Mutating an antibody Fv against the bacterial endoribonuclease Cas2

The starting design is an antibody Fv modelled against a largely helical face of CRISPR-associated endoribonuclease Cas2. All structures and outcomes here are computed predictions, with no affinity measurements behind them.

Target sequence: MFIVVSYDIKEDNRRLKVFKTLKNFGQWVQFSVFECNLSKIDYLKMRARLEELIKPEEGDSIRFYFLCEIDIKKIERIGGTQPLPEEAIIL

Starting design: VH: QITLKESGPTLVKPTQTLTLTCTVSGFSLTDDIVNWIRQPPGKALEWLGVIRIVGNKNYNAAFMSRLTITKDNSKNQVVLTMNNMDPVDTATYYCAREEFLYLSDYLDYWGQGTLVTVSS VL: DIQMTQSPSSLSASVGDRVTITCKASQDILELDAWYQQKPGKAPKLLIYDTDKRHTGVPDRFSGSGYGTDFTFTISSLQPEDIATYFCQQDYEDYVTFGQGTKLEIK

The two are predicted to dock like this:
């Protein structure tokens, strides 16, 4: 499953934890945006953990955009730094 | 009981490739994360890299050109490969668990470590 | 990258003393990820995580505090078995660094 995850987290420590969670599952492509390629089981692990972290009542939000293969081929990118291959994220 | 054990050669010649295997028990590599750390004799701990539950990796920039971490979930094994070894790479090498489900970036269980000496 | 500076590098204290070790980060890291104990010839052992939380089975005499750049590890009443080197750890933005360590000895 290819999933684009976008988040808006109000509190710095919660936002850092959401960021670190998503690094376990996908590639950081822009501020608050990850691209993930996951099995359903791994998606459910990621989603469950993110639901425990966020506080929607304080204005936190996360969006999951599921893309089929045709939609993935239509992704267009203008500007920004190209993300590194998921095989190795060099920091 | 959660355990990690490093295995591999204890003596490596300069320029050779080091391969270490971390064998884990008491948890699944589909559920938790394994890091590699080394400690030169009498010196501070040095993080090498991590392999995460879905197989994605992060490496210390100082080692990224010669470091590879892989895993086999069915064998409960995480493998460290480091090319072009030098005497300064002499250290005790550890693998350590990072628990995913509670989102703590700490290493709660460590292997006993294996001393790797790089010498002619 | 983020440097973690521990103070002091070594210290000696008597059984029953209050011992304090500090870590200073080169930038704001919000929380400190861990404090470890390493006894001679042994692997590190996790004591404190997320600045102030004790890991399972860690005695109450061990505690942590701080926020941002300045973090403190305290042993409220030093015991003979506490002879070790102590390390702090950060993992801000998923790049792990350790303090250089503090060697604790008992008089």
């Amino acid at each position: 499953m290819f999933i684009v995850v976008s988040y808006d987290i109000k509190e710095d420590n919660r936002r850092l934890k959401v960021f670190k969670t998503l690094k376990n599952f996908g590639q950081w492509v822009q501020f608050s945006v990850f691209e993930c390629n996951l099995s359903k089981i791994d998606y459910l692990k990621m989603r469950a953990r993110l639901e425990e972290l966020i506080k929607p009542e304080e204005g936190d939000s996360i969006r999951f955009y599921f893309l089929c293969e045709i939609d993935i081929k239509k992704i267009e990118r203008i500007g920004g730094t190209q993300p590194l291959p998921e095989e190795a994220i060099i920091l | 009981q959660i355990t990690l054990k490093e295995s591999g050669p204890t003596l490596v010649k300069p320029t050779q490739t080091l391969t270490l295997t971390c064998t884990v028990s008491g948890f699944s590599l589909t559920d938790d994360i394994v890091n590699w750390i080394r400690q030169p004799p009498g010196k501070a701990l040095e993080w090498l890299g991590v392999i995460r539950i879905v197989g994605n990796k992060n490496y210390n920039a100082a080692f990224m050109s010669r470091l590879t971490i892989t895993k086999d979930n069915s064998k409960n094994q995480v493998v460290l490969t480091m090319n072009n070894m030098d005497p300064v790479d002499t250290a005790t090498y550890y693998c350590a668990r990072e628990e995913f489900l509670y989102l703590s970036d700490y290493l709660d269980y460590w292997g006993q470590g294996t001393l790797v000496t790089v010498s002619s | 990258d983020i440097q973690m500076t521990q103070s002091p590098s070594s210290l000696s204290a008597s059984v029953g003393d209050r011992v304090t070790i500090t870590c200073k980060a080169s930038q704001d890291i919000l929380e400190l990820d861990a404090w470890y104990q390493q006894k001679p010839g042994k692997a590190p052992k996790l004591l404190i995580y997320d600045t102030d939380k004790r890991h399972t089975g860690v005695p109450d005499r061990f505690s942590g505090s701080g926020y941002g750049t300045d973090f403190t590890f305290t042993i409220s009443s030093l015991q003979p078995e506490d002879i070790a080197t102590y390390f702090c750890q950060q993992d801000y933005e998923d790049y792990v660094t350790f303090g250089q360590g503090t060697k604790l000895e008992i008089k």

Numbering runs sequentially along each chain, and binder residues are marked heavy or light. Heavy F100, in CDR-H3, rests against target N24, F25 and R49, while CDR-H2 covers target K23 through F25. Light L30 and Y92 meet target L16. Heavy D105 and light D33 form salt bridges with target K20, and light D94 pairs with target K23. Each mutant is built on and compared with the reference, the best design so far.

What does light E31Q do in CDR-L1?

Prediction: The effect is neutral, and the reference stays. Glutamate and glutamine both merely graze target N13, so removing the charge has little contact to disturb.

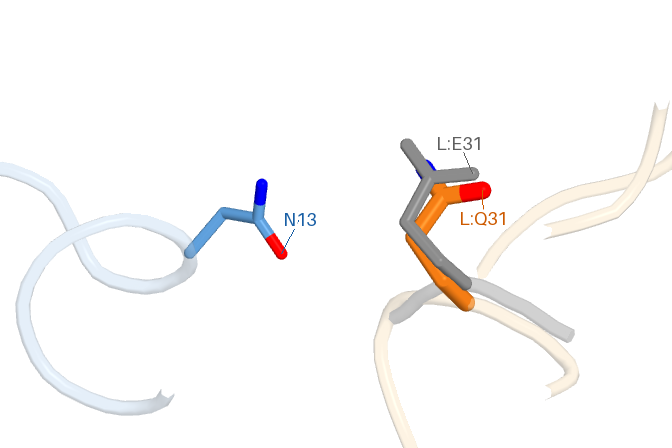
Light E31Q beside target N13, with the old side chain gray, the new one orange and the target residue blue. Only one of the repeated predictions is pictured each time, with dashes for its possible hydrogen bonds; the text counts only contacts that most of the models share.

How does light Y92F, in CDR-L3, fare?

Prediction: Essentially nothing changes, and tyrosine is retained. Either ring lies against target L16, which suggests that the hydroxyl adds little.

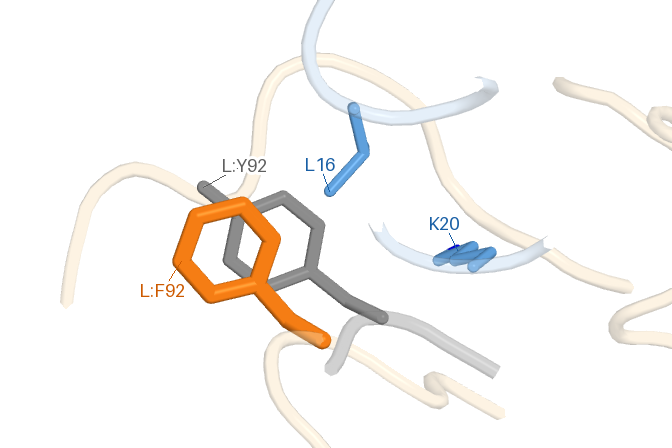
Light Y92F with target L16 and K20.

What follows from heavy R52Y + light D94L?

Prediction: The pair is neutral and is not kept. In CDR-H2, tyrosine still meets target K23 and N24 but lacks the arginine's hydrogen bond to N24. In CDR-L3, leucine exchanges a salt bridge to target K23 for packing against F19, K20 and K23. Light L30 also loses target L16. Gains and losses may cancel, though this mutant cannot separate them.

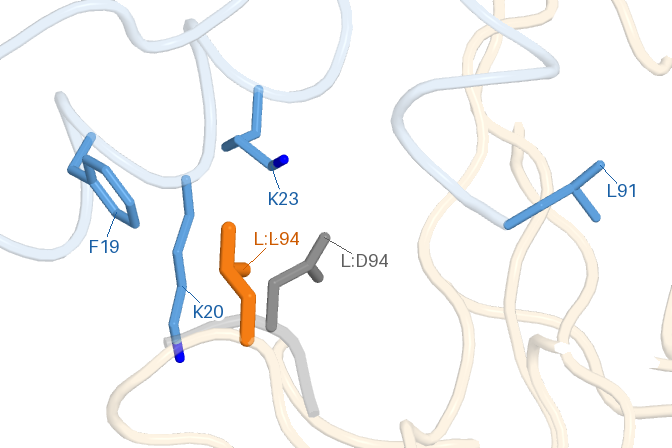
Light D94L with target F19, K20, K23 and L91.

What is the effect of heavy Y102T + light E93L?

Prediction: The predicted effect is positive, and both mutations enter the reference. Heavy position 102 only brushes target R49 before and after. In CDR-L3, a glutamate that scarcely reached target F19 becomes a leucine nestled against F19 and W28. A nonpolar side chain suits this aromatic patch and is a plausible source of the gain, although neither mutation is tested alone.

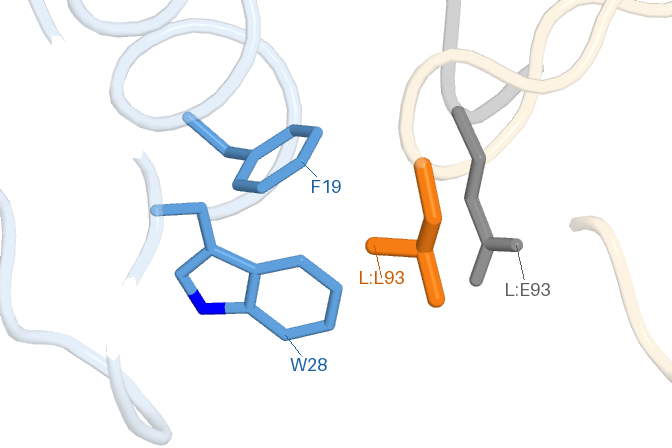
Light E93L with target F19 and W28.

How does heavy I33P + light L32D compare with the reference?

Prediction: This pair has a positive effect and is carried forward. In CDR-H1, proline stays at the fringe of target N24, as isoleucine did. In CDR-L1, a leucine with no lasting target contact becomes an aspartate that meets target L16 and forms a salt bridge with K20.

The pose also shifts. Heavy F100 gains target T21, and light L30 and E31 reach target N13. Salt bridges disappear between light D33 and target K20, and from heavy D105 and light D91 to target K23. With so much rearranged, the gain cannot be assigned to either mutation.

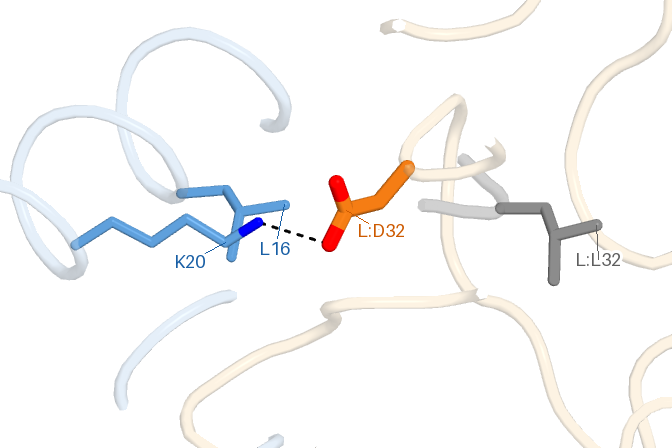
Light L32D with target L16 and K20.

What happens with light D94L on its own?

Prediction: The effect is positive, making this mutant the reference. The aspartate now touches target K23 without a salt bridge, whereas leucine spans target F19, K23 and W28. Light L93 also settles against target W28 and heavy D105 regains its salt bridge to target K23, while light L30 loses target N13.

Fuller cover of the aromatic patch probably explains the benefit. The earlier neutral result with this mutation may reflect its partner, heavy R52Y, or a background in which the aspartate still had a salt bridge to lose.

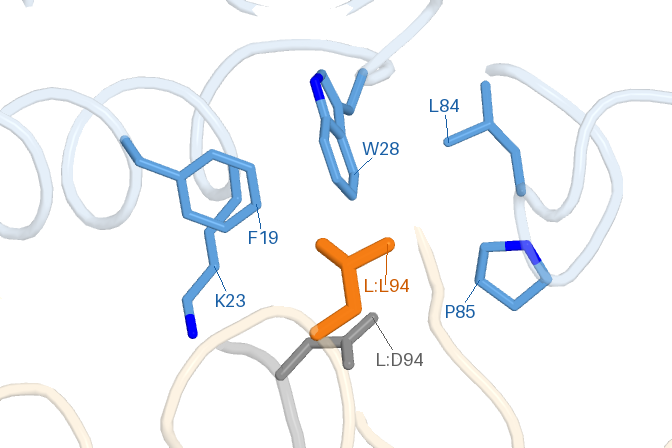
Light D94L with target F19, K23, W28, L84 and P85.

What does heavy N56E + heavy F100T do?

Prediction: Its predicted effect is negative, so the reference stands. Heavy N56 hydrogen-bonds to the backbone of target K23 and G26; glutamate, which lacks the amide donor, lies against target Q27 instead. Heavy F100 covers target T21, N24, F25 and R49, but the smaller threonine only skims N24 and R49. The binder shifts, losing the contact of heavy V54 with target D42 and the backbone hydrogen bond from heavy L101 to target R49. Either mutation could be responsible.

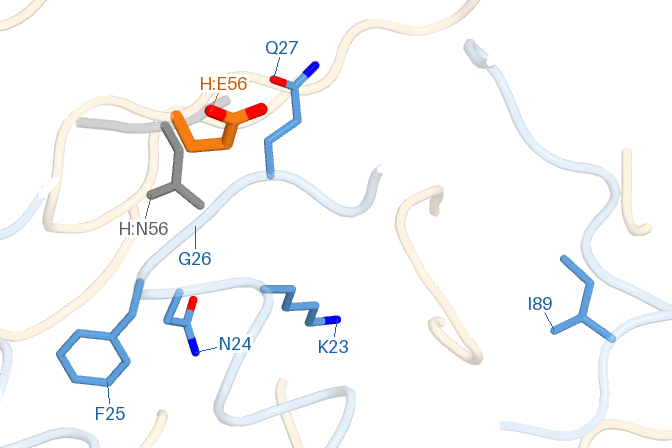
Heavy N56E with target K23, N24, F25, G26 and Q27.

Where does heavy I53V + light E31K leave the design?

Prediction: It comes out about level, and neither mutation is adopted. The shorter valine keeps target N24 but gives up F25, while lysine is as marginal to target N13 as glutamate was. Heavy F100 gains a backbone hydrogen bond to target R49, which may offset the lost packing.

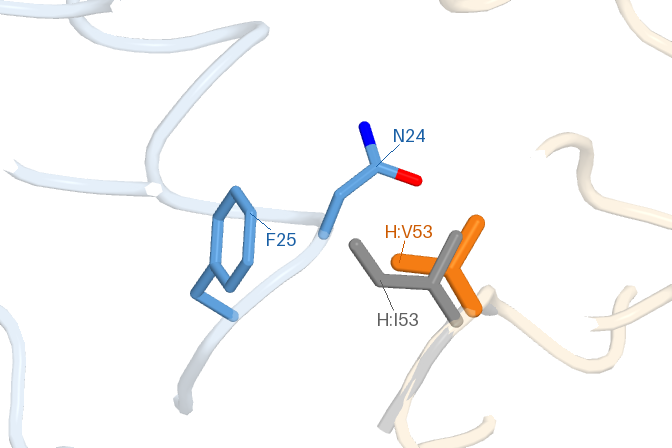
Heavy I53V with target N24 and F25.

What about heavy L107I + light E31K?

Prediction: Here the effect is positive, and both mutations are kept. Heavy position 107 has no persistent target contact with either side chain, and light position 31 still only grazes target N13. Heavy F100 gains the backbone hydrogen bond to target R49, while heavy D105 loses its salt bridge to target K20. That hydrogen bond also appeared in the preceding neutral mutant, so the contacts do not explain the gain.

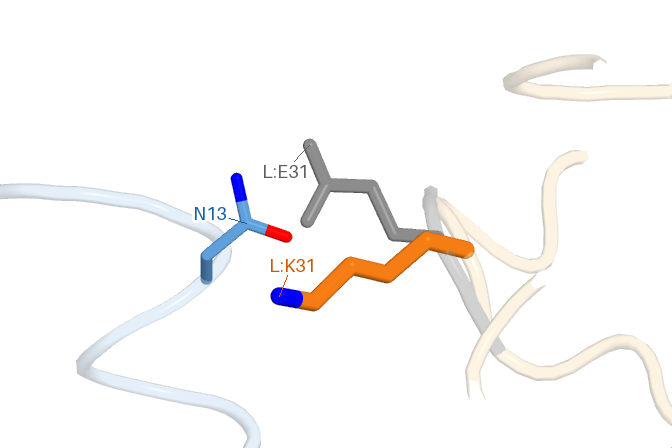
Light E31K with target N13.

What results from heavy K57T + heavy L101G + heavy L103D + heavy D105Q?

Prediction: Together they have a positive effect and become the new reference. Heavy position 57 stays clear of the target, and heavy position 101 remains at the edge of target R49. Heavy L103D trades nonpolar contact with target L53 for a salt bridge to K17, while heavy T102 takes over the contact with target L53. Heavy D105Q gives up a salt bridge to target K23, stays against K20 and adds a hydrogen bond to that lysine's backbone. CDR-H3 may now match the lysine-rich helix better, but no individual mutation can be credited.

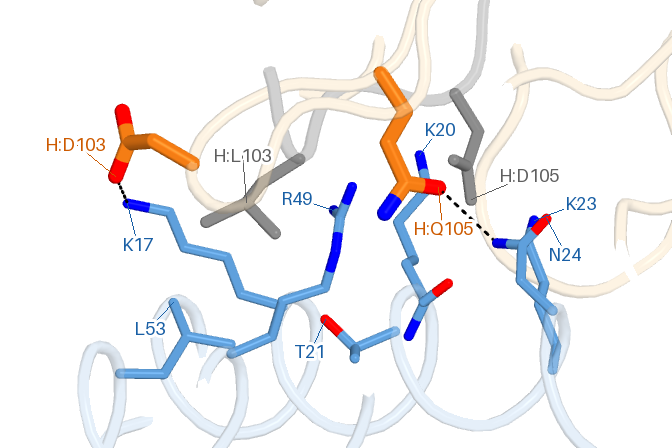
Heavy D105Q + heavy L103D with target K17, K20, K23 and L53.

How does the design respond to heavy F100E?

Prediction: The effect is strongly negative, and phenylalanine stays. Its packing across target T21, N24, F25 and R49 and its backbone hydrogen bond to R49 give way to a hydrogen bond with N24. Heavy T102 also loses target L53. New polar links from heavy T30 and D31 to target K45, and from heavy D103 to target K17, do not compensate. This lone mutation suggests that the site needs a broad nonpolar surface that a carboxylate cannot supply.

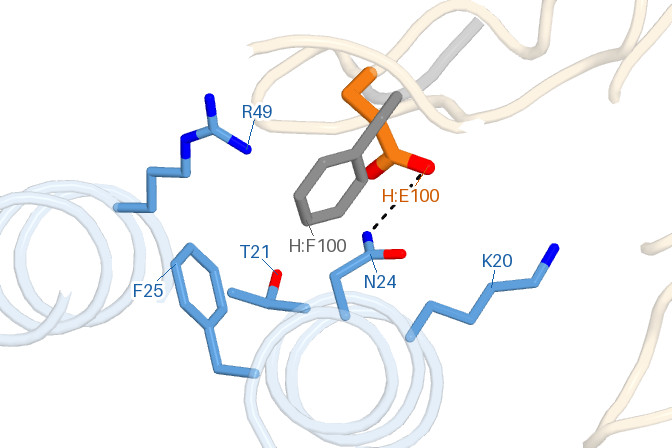
Heavy F100E with target T21, N24, F25 and R49.

What does light D32I change?

Prediction: The outcome is neutral, so aspartate remains. Isoleucine loses the salt bridge to target K20 and finds no stable contact of its own. Target K20 also loses its salt bridge with light D91 and its hydrogen bond with heavy Q105, but pairs with light D33. Neighboring acids may be able to stand in for each other around this lysine.

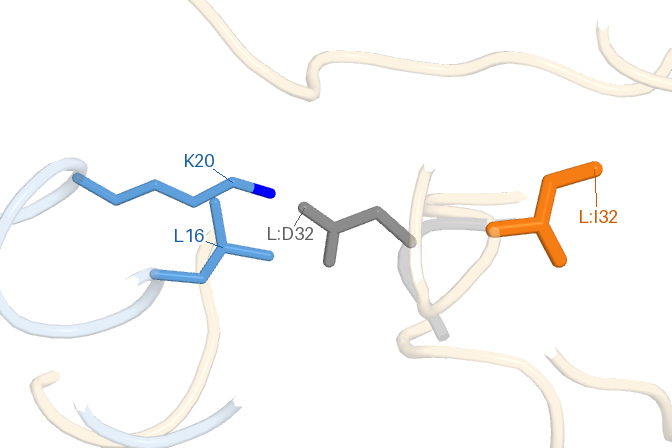
Light D32I with target L16 and K20.

How does heavy G55M + light L93F perform?

Prediction: There is no appreciable effect, and the reference is unchanged. The glycine has only slight contact with target L91, and methionine holds none. Phenylalanine preserves the leucine's contacts with target F19, W28 and K23 and extends to P83 and I89. Light Q27 and Y92 reach target I89 and L91, respectively, while heavy Q105 loses its hydrogen bond to target K20. A wider footprint does not necessarily improve predicted binding.

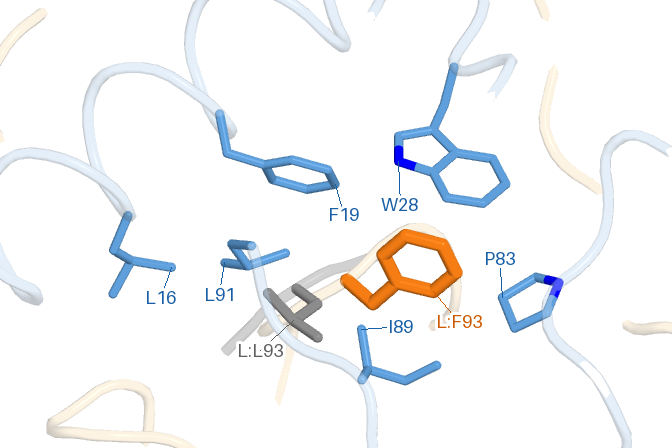
Light L93F with target F19, W28, P83 and I89.

What is the outcome of heavy F100Y + heavy G101R?

Prediction: The pair has a negative effect and is dropped. Tyrosine covers the same target residues as phenylalanine, but the backbone hydrogen bond to target R49 disappears. Arginine, like glycine, hardly engages that residue, and heavy D31 gains a salt bridge to target K45. The added hydroxyl, the loss of glycine's flexibility or a positive charge near target R49 could each contribute.

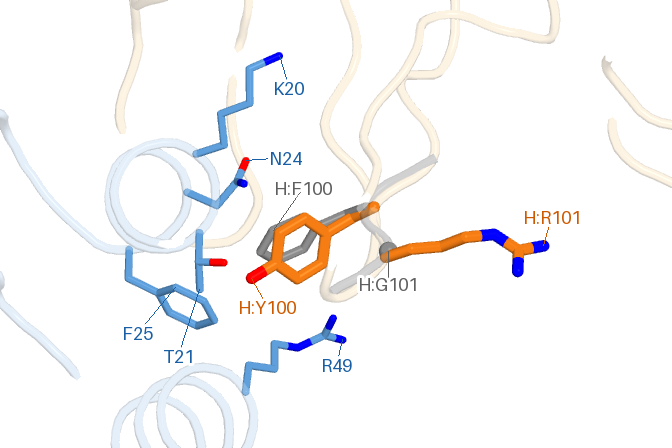
Heavy F100Y + heavy G101R with target T21, N24, F25 and R49.

What comes of heavy N56T + heavy F100W?

Prediction: The predicted effect is negative, and the reference holds. Tryptophan retains the phenylalanine's packing and its backbone hydrogen bond to target R49. Threonine loses the asparagine's hydrogen bonds to the backbone of target K23 and G26. New contacts from heavy D31 to target K45, and from light I2 and Q27 to target E86, do not rescue the pair. The missing hydrogen bonds are a plausible cause, though the larger ring may also carry a cost.

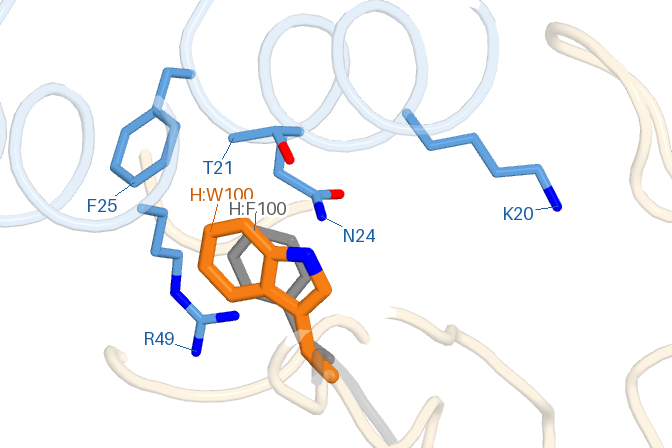
Heavy F100W with target T21, N24, F25 and R49.

The best design overall combines heavy I33P + K57T + L101G + Y102T + L103D + D105Q + L107I with light E31K + L32D + E93L + D94L. Relative to the start, the predicted effect is strongly positive, and the interface is modelled with confidence.

Final design: VH: QITLKESGPTLVKPTQTLTLTCTVSGFSLTDDPVNWIRQPPGKALEWLGVIRIVGNTNYNAAFMSRLTITKDNSKNQVVLTMNNMDPVDTATYYCAREEFGTDSQYIDYWGQGTLVTVSS VL: DIQMTQSPSSLSASVGDRVTITCKASQDILKDDAWYQQKPGKAPKLLIYDTDKRHTGVPDRFSGSGYGTDFTFTISSLQPEDIATYFCQQDYLLYVTFGQGTKLEIK

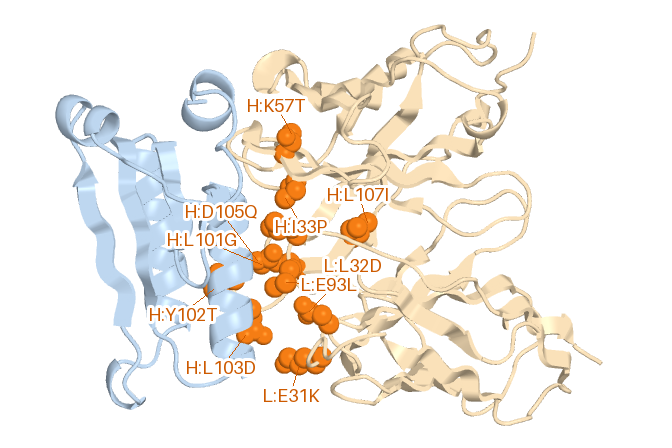
The final complex, with the target pale blue, the binder pale orange and side chains that differ from the start as orange spheres.

For this face of Cas2, the predictions favor phenylalanine at heavy 100, against target T21, N24, F25 and R49, and asparagine at heavy 56, bonded to the backbone of target K23 and G26. They favor nonpolar side chains at light 93 and 94 over target F19 and W28, where leucine is enough. Around target K17, K20 and K23, the favored design places acidic or polar partners at heavy 103 and 105 and light 32 and 91, although the salt bridge from light 32 appears replaceable.

The clearest thing to avoid is glutamate at heavy 100. Every other replacement tried there or at heavy 56 also has a negative predicted effect, though only as part of a pair. Extra contacts toward target K45 or the target's C-terminal stretch bring no evident net gain, so the predictions favor preserving the central packing and backbone hydrogen bonds over extending the rim.